# Substitutions in a minibinder against a jacalin-type lectin domain

The starting design was a 65-residue minibinder modelled against a jacalin-type lectin domain-containing protein from Flavobacteriales.

Target: MNHYIIKSIGGGGGSLFDMSTVQSVGIHAGKYVDQIIINGVTHGGGGGDNDGTLILEDDEFVERIDYRAGKYIDYIKFTTNKNRSIAGGGRGGSENTIDGKLIAISGQSGEYVDSLNFLLETN

Starting design: MSKEEKVQKIIDKLSLVLLYKGFTEKEIIFGLFEAAIEALAEIKKEDGGEPHDKVMHVNIPDKIN

The binder's strand, residues 53 to 60, paired with the target's backbone from Asn2 to Ser8. Its second helix lay across target Tyr4, Ile6, Met19 and Leu119, and the intervening loop followed target Gly10 to Gly12. Binding was never measured; every structure and outcome here is a computed prediction.

1. F30L/G49E changed binder Phe30, which lay against target Met19, Thr21, Ile103 and Leu119, and Gly49, whose backbone bonded to target Gly12. The pair was predicted to be tolerated, without gain, and was not kept. Leu30 reached only Met19, while Glu49 exchanged the backbone bond for a salt bridge to target Lys71, perhaps offsetting the losses.

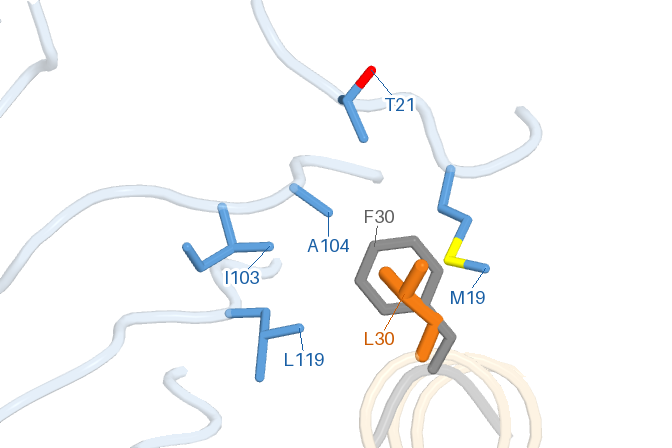
F30L beside target Met19, Thr21, Ile103 and Leu119, with the old side chain gray, the new one orange and target residues blue. Each close-up shows one of several predicted models, with close polar atoms joined by dashes; only those that persist from model to model count as bonds in the text.

2. F30L/I37S combined the same Phe30 substitution with one at binder Ile37, which touched target Leu16, Ser106 and Asn117. The modelled interface improved, and this became the best design so far. Ser37 hydrogen-bonded to Ser106, which binder Phe33 now also reached, and Leu30 touched target Met19 and Thr21. A small hydroxyl may suit the polar Ser106 better than isoleucine does, although I37S was not tested alone.

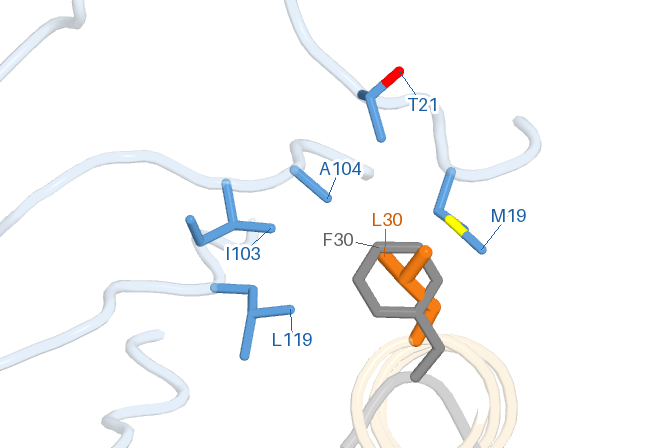
F30L with target Met19, Thr21, Ile103 and Leu119.

3. P51E/H57Y replaced binder Pro51, beside target Gly70 and Lys71, and His57, against target Ile5. The mutant was predicted to bind worse and was dropped. Tyr57 still met Ile5, but Glu51 only grazed target Gly10. Losing proline's rigidity and packing may have loosened the loop.

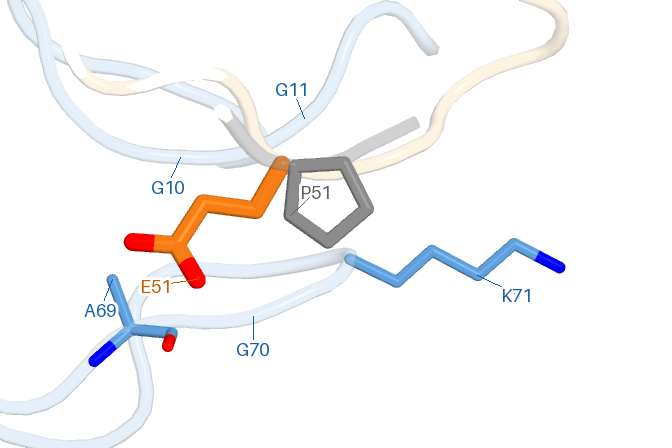
P51E with target Gly10, Gly70 and Lys71.

4. L32I/K44Y altered binder Leu32, which had no consistent target contact, and Lys44, which hydrogen-bonded to target Ser8 and the backbone of Ile9 and Gly10. The pair was predicted to be advantageous, and both were carried forward. Ile32 merely brushed target Ile6, as Tyr44 did target Ser8 and Gly12, but binder His52 gained packing and a hydrogen bond with Ser8. The benefit may therefore have been indirect, through a resettled loop.

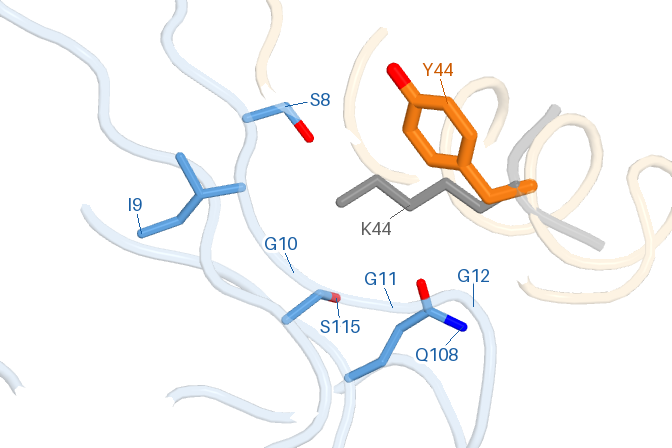
K44Y with target Ser8, Ile9, Gly10 and Gly12.

5. I29L/D53A changed binder Ile29, resting on target Tyr4 and Leu119, and Asp53, which made a salt bridge with target Lys7 and a hydrogen bond with Tyr67. The modelled interface deteriorated, so neither was kept. Leu29 retained both partners, whereas Ala53 made only faint contacts, and bonds to target Asn2 also disappeared. The missing carboxylate seemed the likelier cause.

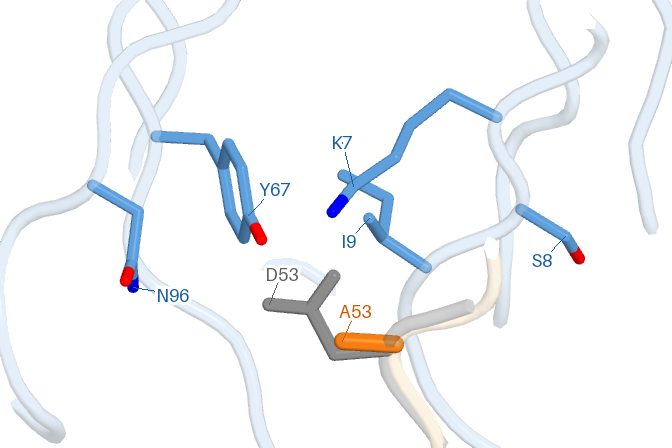
D53A with target Lys7, Ser8, Ile9 and Tyr67.

6. V55L/H57I replaced two binder strand residues that both leaned on target Ile5. Predicted binding was about the same, and the best design so far stood. Leu55 reached target Lys7 as well as Ile5, while Ile57 left Ile5 and skimmed target Tyr4. Packing gained at one position may have balanced packing lost at the other.

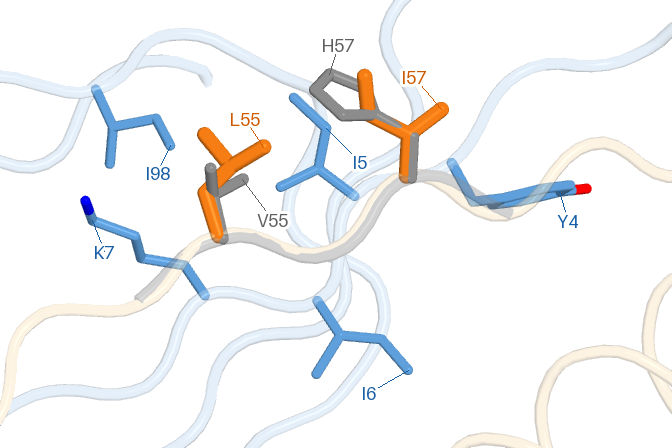
V55L/H57I with target Tyr4, Ile5 and Lys7.

7. D12E lengthened Asp12, in the binder's first helix, which scarcely reached target Met1. This mutant was predicted to bind better and became the best design so far. Glu12 settled against Met1, and the backbone of binder Ile60 gained a hydrogen bond to target Asn2. The extra methylene probably supplied the reach to the target's N-terminus while preserving the charge.

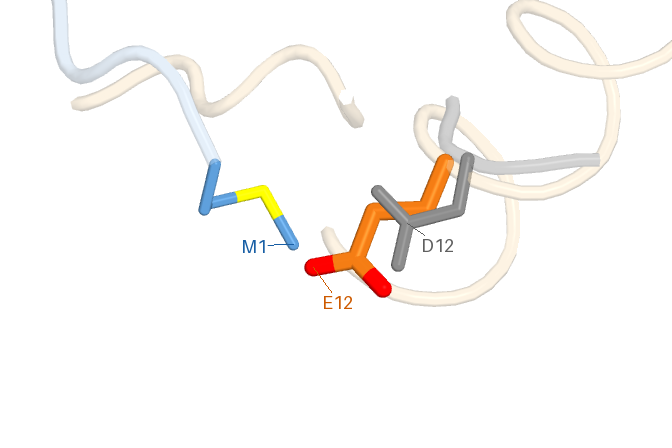
D12E with target Met1.

8. G49D added a side chain to binder Gly49, the backbone partner of target Gly12. By the model it was about as likely to bind, and it was not adopted. Asp49 lost that bond but lay against target Lys71 and formed a salt bridge. As with Glu49, this looked like an even exchange.

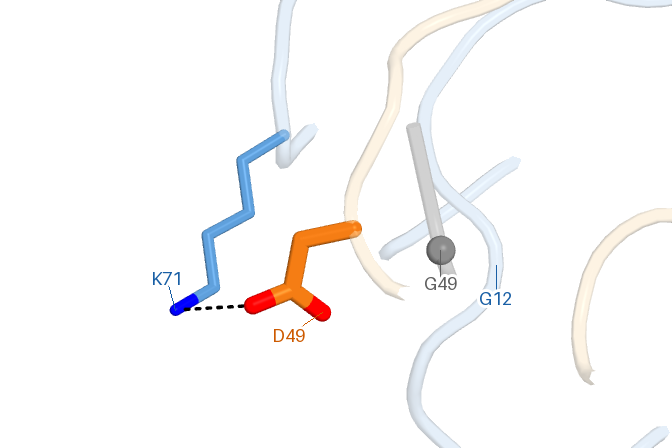
G49D with target Gly12 and Lys71.

9. I32P/F33I changed binder Ile32, marginally in contact with target Ile6, and Phe33, which sat among target Ile6, Met19, Ala104 to Ser106 and Asn117 to Leu119. The mutant was predicted to bind far worse and was discarded. Ile33 retained only Leu119, Pro32 had no lasting contact, and binder Ser37 lost its bond to Ser106. Isoleucine probably could not fill the ring's place, and proline may have distorted the helix; the two effects were not separated.

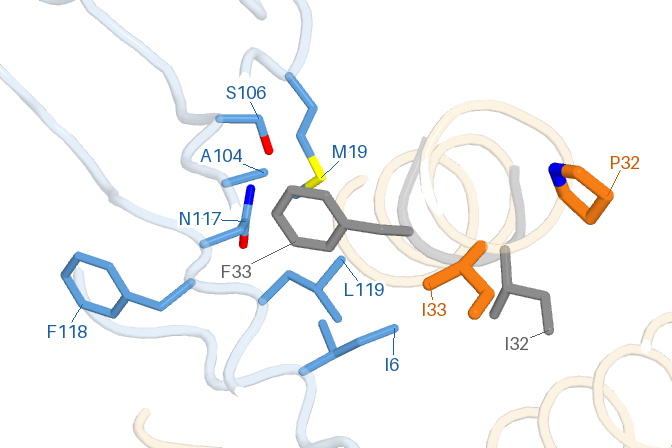
I32P/F33I with target Ile6, Met19, Ala104, Asn117 and Leu119.

10. D53E extended binder Asp53, the partner of target Lys7 and Tyr67, by one carbon. The substitution was predicted to be damaging and was left out. Glu53 kept the salt bridge and hydrogen bond but no longer packed against Tyr67, and binder Val55 shifted from target Ile5 to Lys7. Charge alone was apparently insufficient, as the longer side chain may have nudged the strand.

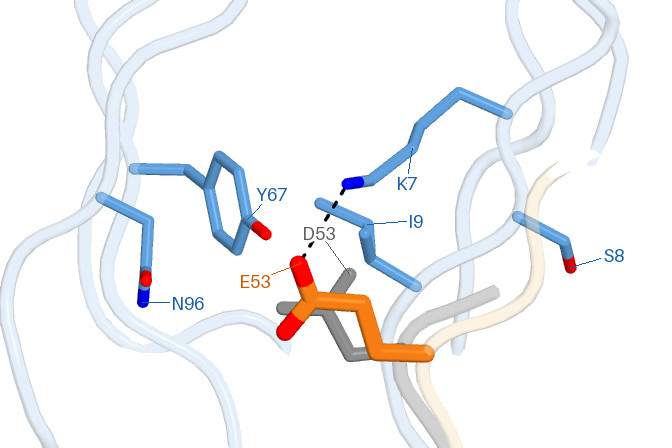
D53E with target Lys7, Tyr67 and Asn96.

11. E12G/H52Y replaced binder Glu12, against target Met1, and His52, which lay along target Ser8 to Gly11 and hydrogen-bonded to Ser8 and Gly10. By the model this mutant was less likely to bind, and it was set aside. Gly12 of the binder lost Met1, and Tyr52 kept only the backbone pairing with Gly10. Either loss could have been responsible; tyrosine may be too long to reproduce histidine's bonds.

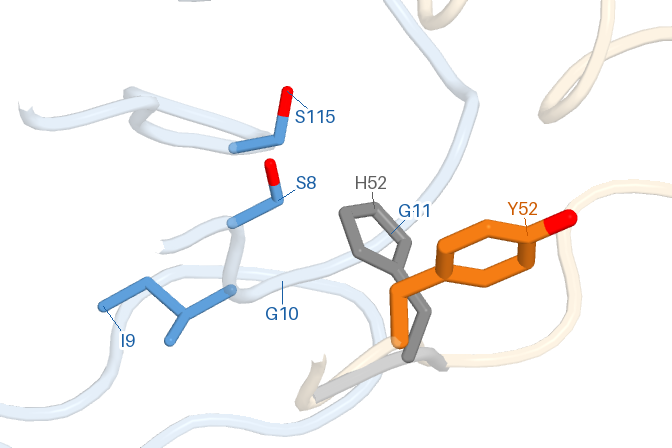
H52Y with target Ser8, Ile9, Gly10 and Gly11.

12. E25I/I60S altered binder Glu25, which touched target Asn2 and hydrogen-bonded to Tyr4, and Ile60, which also rested on Tyr4. The modelled interface deteriorated sharply, and neither was retained. Ile25 hardly reached either target residue. Ser60 preserved the backbone bonds to Asn2 but left Tyr4, and binder Asp62 lost its bonds to target Met1 and Asn2. Uncovering the Tyr4 ring from both helix and strand probably loosened this end of the interface.

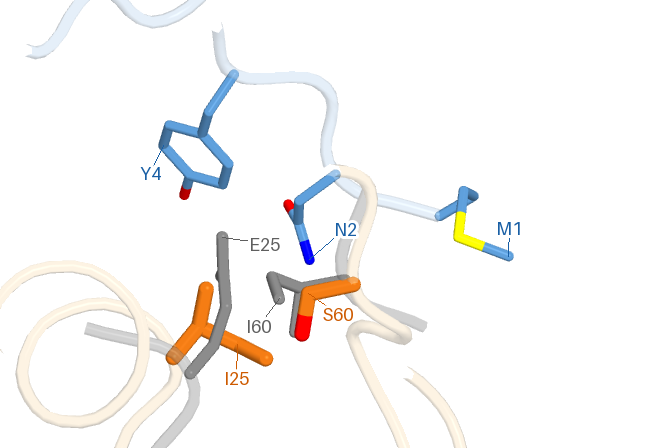
E25I/I60S with target Met1, Asn2 and Tyr4.

13. D53A/K54R changed binder Asp53, bonded to target Lys7 and Tyr67, and Lys54, whose backbone paired with target Ser8. Predicted binding was worse, so the best design so far remained. Arg54 maintained the pairing, while Ala53 only grazed Ser8 and Tyr67. As in mutant 5, removal of the aspartate was the more plausible explanation.

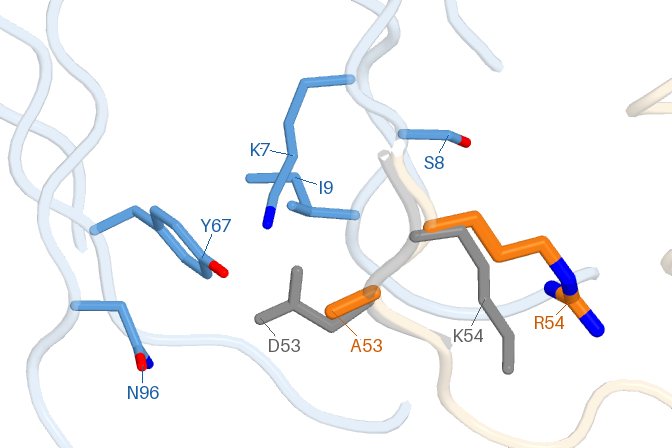
D53A/K54R with target Lys7, Ser8 and Tyr67.

14. E25N/K54D substituted binder Glu25, which contacted target Asn2 and Tyr4 near the like-charged Glu121, and Lys54, paired with target Ser8. The modelled interface held about level, and the mutant was not taken forward. Asn25 hydrogen-bonded to both Asn2 and Tyr4, and Asp54 kept the backbone bond. Position 25 thus seemed able to work with a neutral hydrogen-bonding group.

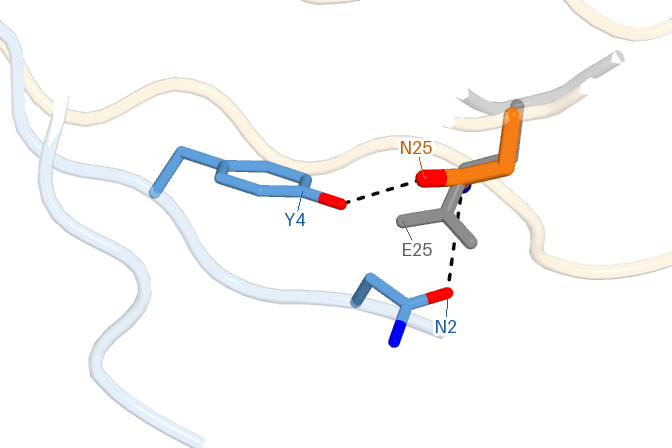
E25N with target Asn2 and Tyr4.

15. K54Y put an aromatic ring in place of binder Lys54, which met target Ser8 only through its backbone. The substitution was predicted to be tolerated but brought no advantage and was not kept. Tyr54 made the same bond, suggesting that the side chain mattered little here.

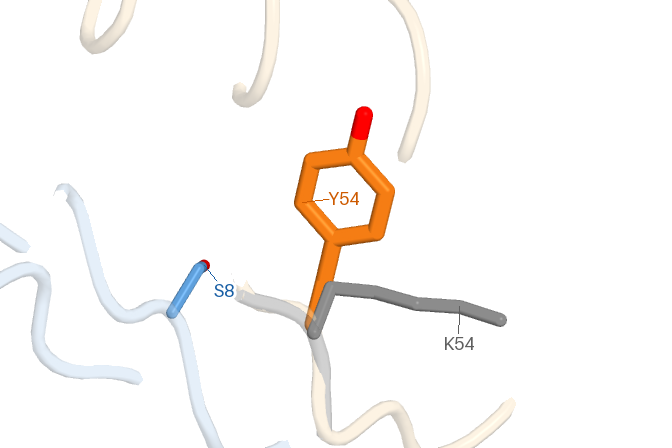
K54Y with target Ser8.

16. P51N/P61F replaced two binder loop prolines, Pro51 against target Gly70 and Pro61 against target Met1. The pair was predicted to be damaging and was rejected. Asn51 hydrogen-bonded to the backbone of target Gly10 and Gly70, while Phe61 found no stable partner. Greater loop flexibility or the lost Met1 contact may have outweighed the new bonds.

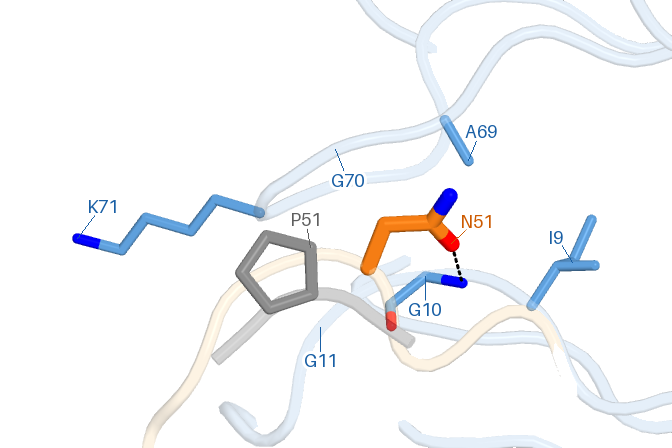
P51N with target Gly10, Ala69 and Gly70.

17. E34D/V58S changed binder Glu34, touching target Met19, and Val58, whose backbone paired with target Tyr4. By the model the mutant was far less likely to bind, and it was dropped. Both new residues kept those contacts, although binder Ile60 and Asp62 each lost hydrogen bonding to target Asn2. The contacts did not explain so large an effect; serine may support a strand less well than valine, and aspartate a helix less well than glutamate.

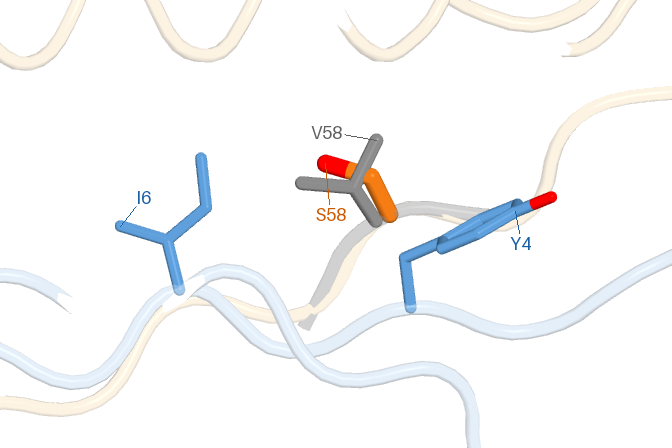
V58S with target Tyr4 and Ile6.

The best design overall was mutant 7, carrying D12E/F30L/L32I/I37S/K44Y. It was predicted to bind far better than the starting design, with a confidently modelled interface.

Final design: MSKEEKVQKIIEKLSLVLLYKGFTEKEIILGIFEAASEALAEIYKEDGGEPHDKVMHVNIPDKIN

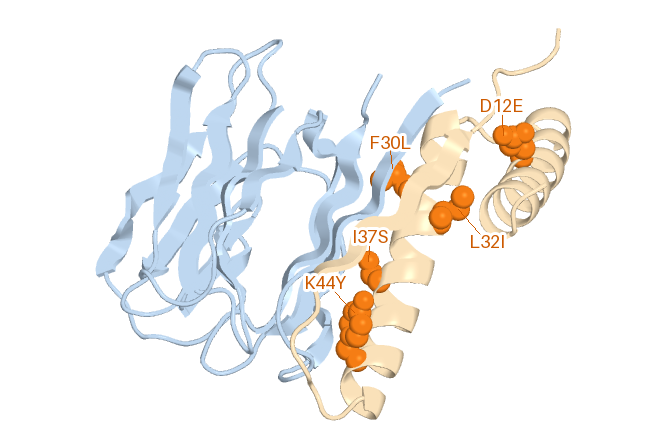
The final complex, with the target pale blue, the binder pale orange and the side chains of D12E/F30L/L32I/I37S/K44Y as orange spheres.

The predictions favored a binder strand paired with target Asn2 to Ser8, beside a helix that placed a large aromatic residue, Phe33, among target Ile6, Met19 and Leu119. Single substitutions showed a preference for particular acid lengths: aspartate at binder position 53 for target Lys7 and Tyr67, and glutamate at 12 for target Met1. Paired substitutions pointed, less certainly, to a hydrogen-bonding residue at 25 and a hydrophobic one at 60 around target Tyr4, a small polar residue at 37 facing target Ser106, and histidine at 52 along the target's glycine-rich loop.

Binder positions 49, 54, 55 and 57 accepted some variation. The predictions disfavored mutants that removed the loop prolines, and most strongly those that combined a helix proline with loss of the Phe33 ring or included serine in place of the strand's Val58 or Ile60.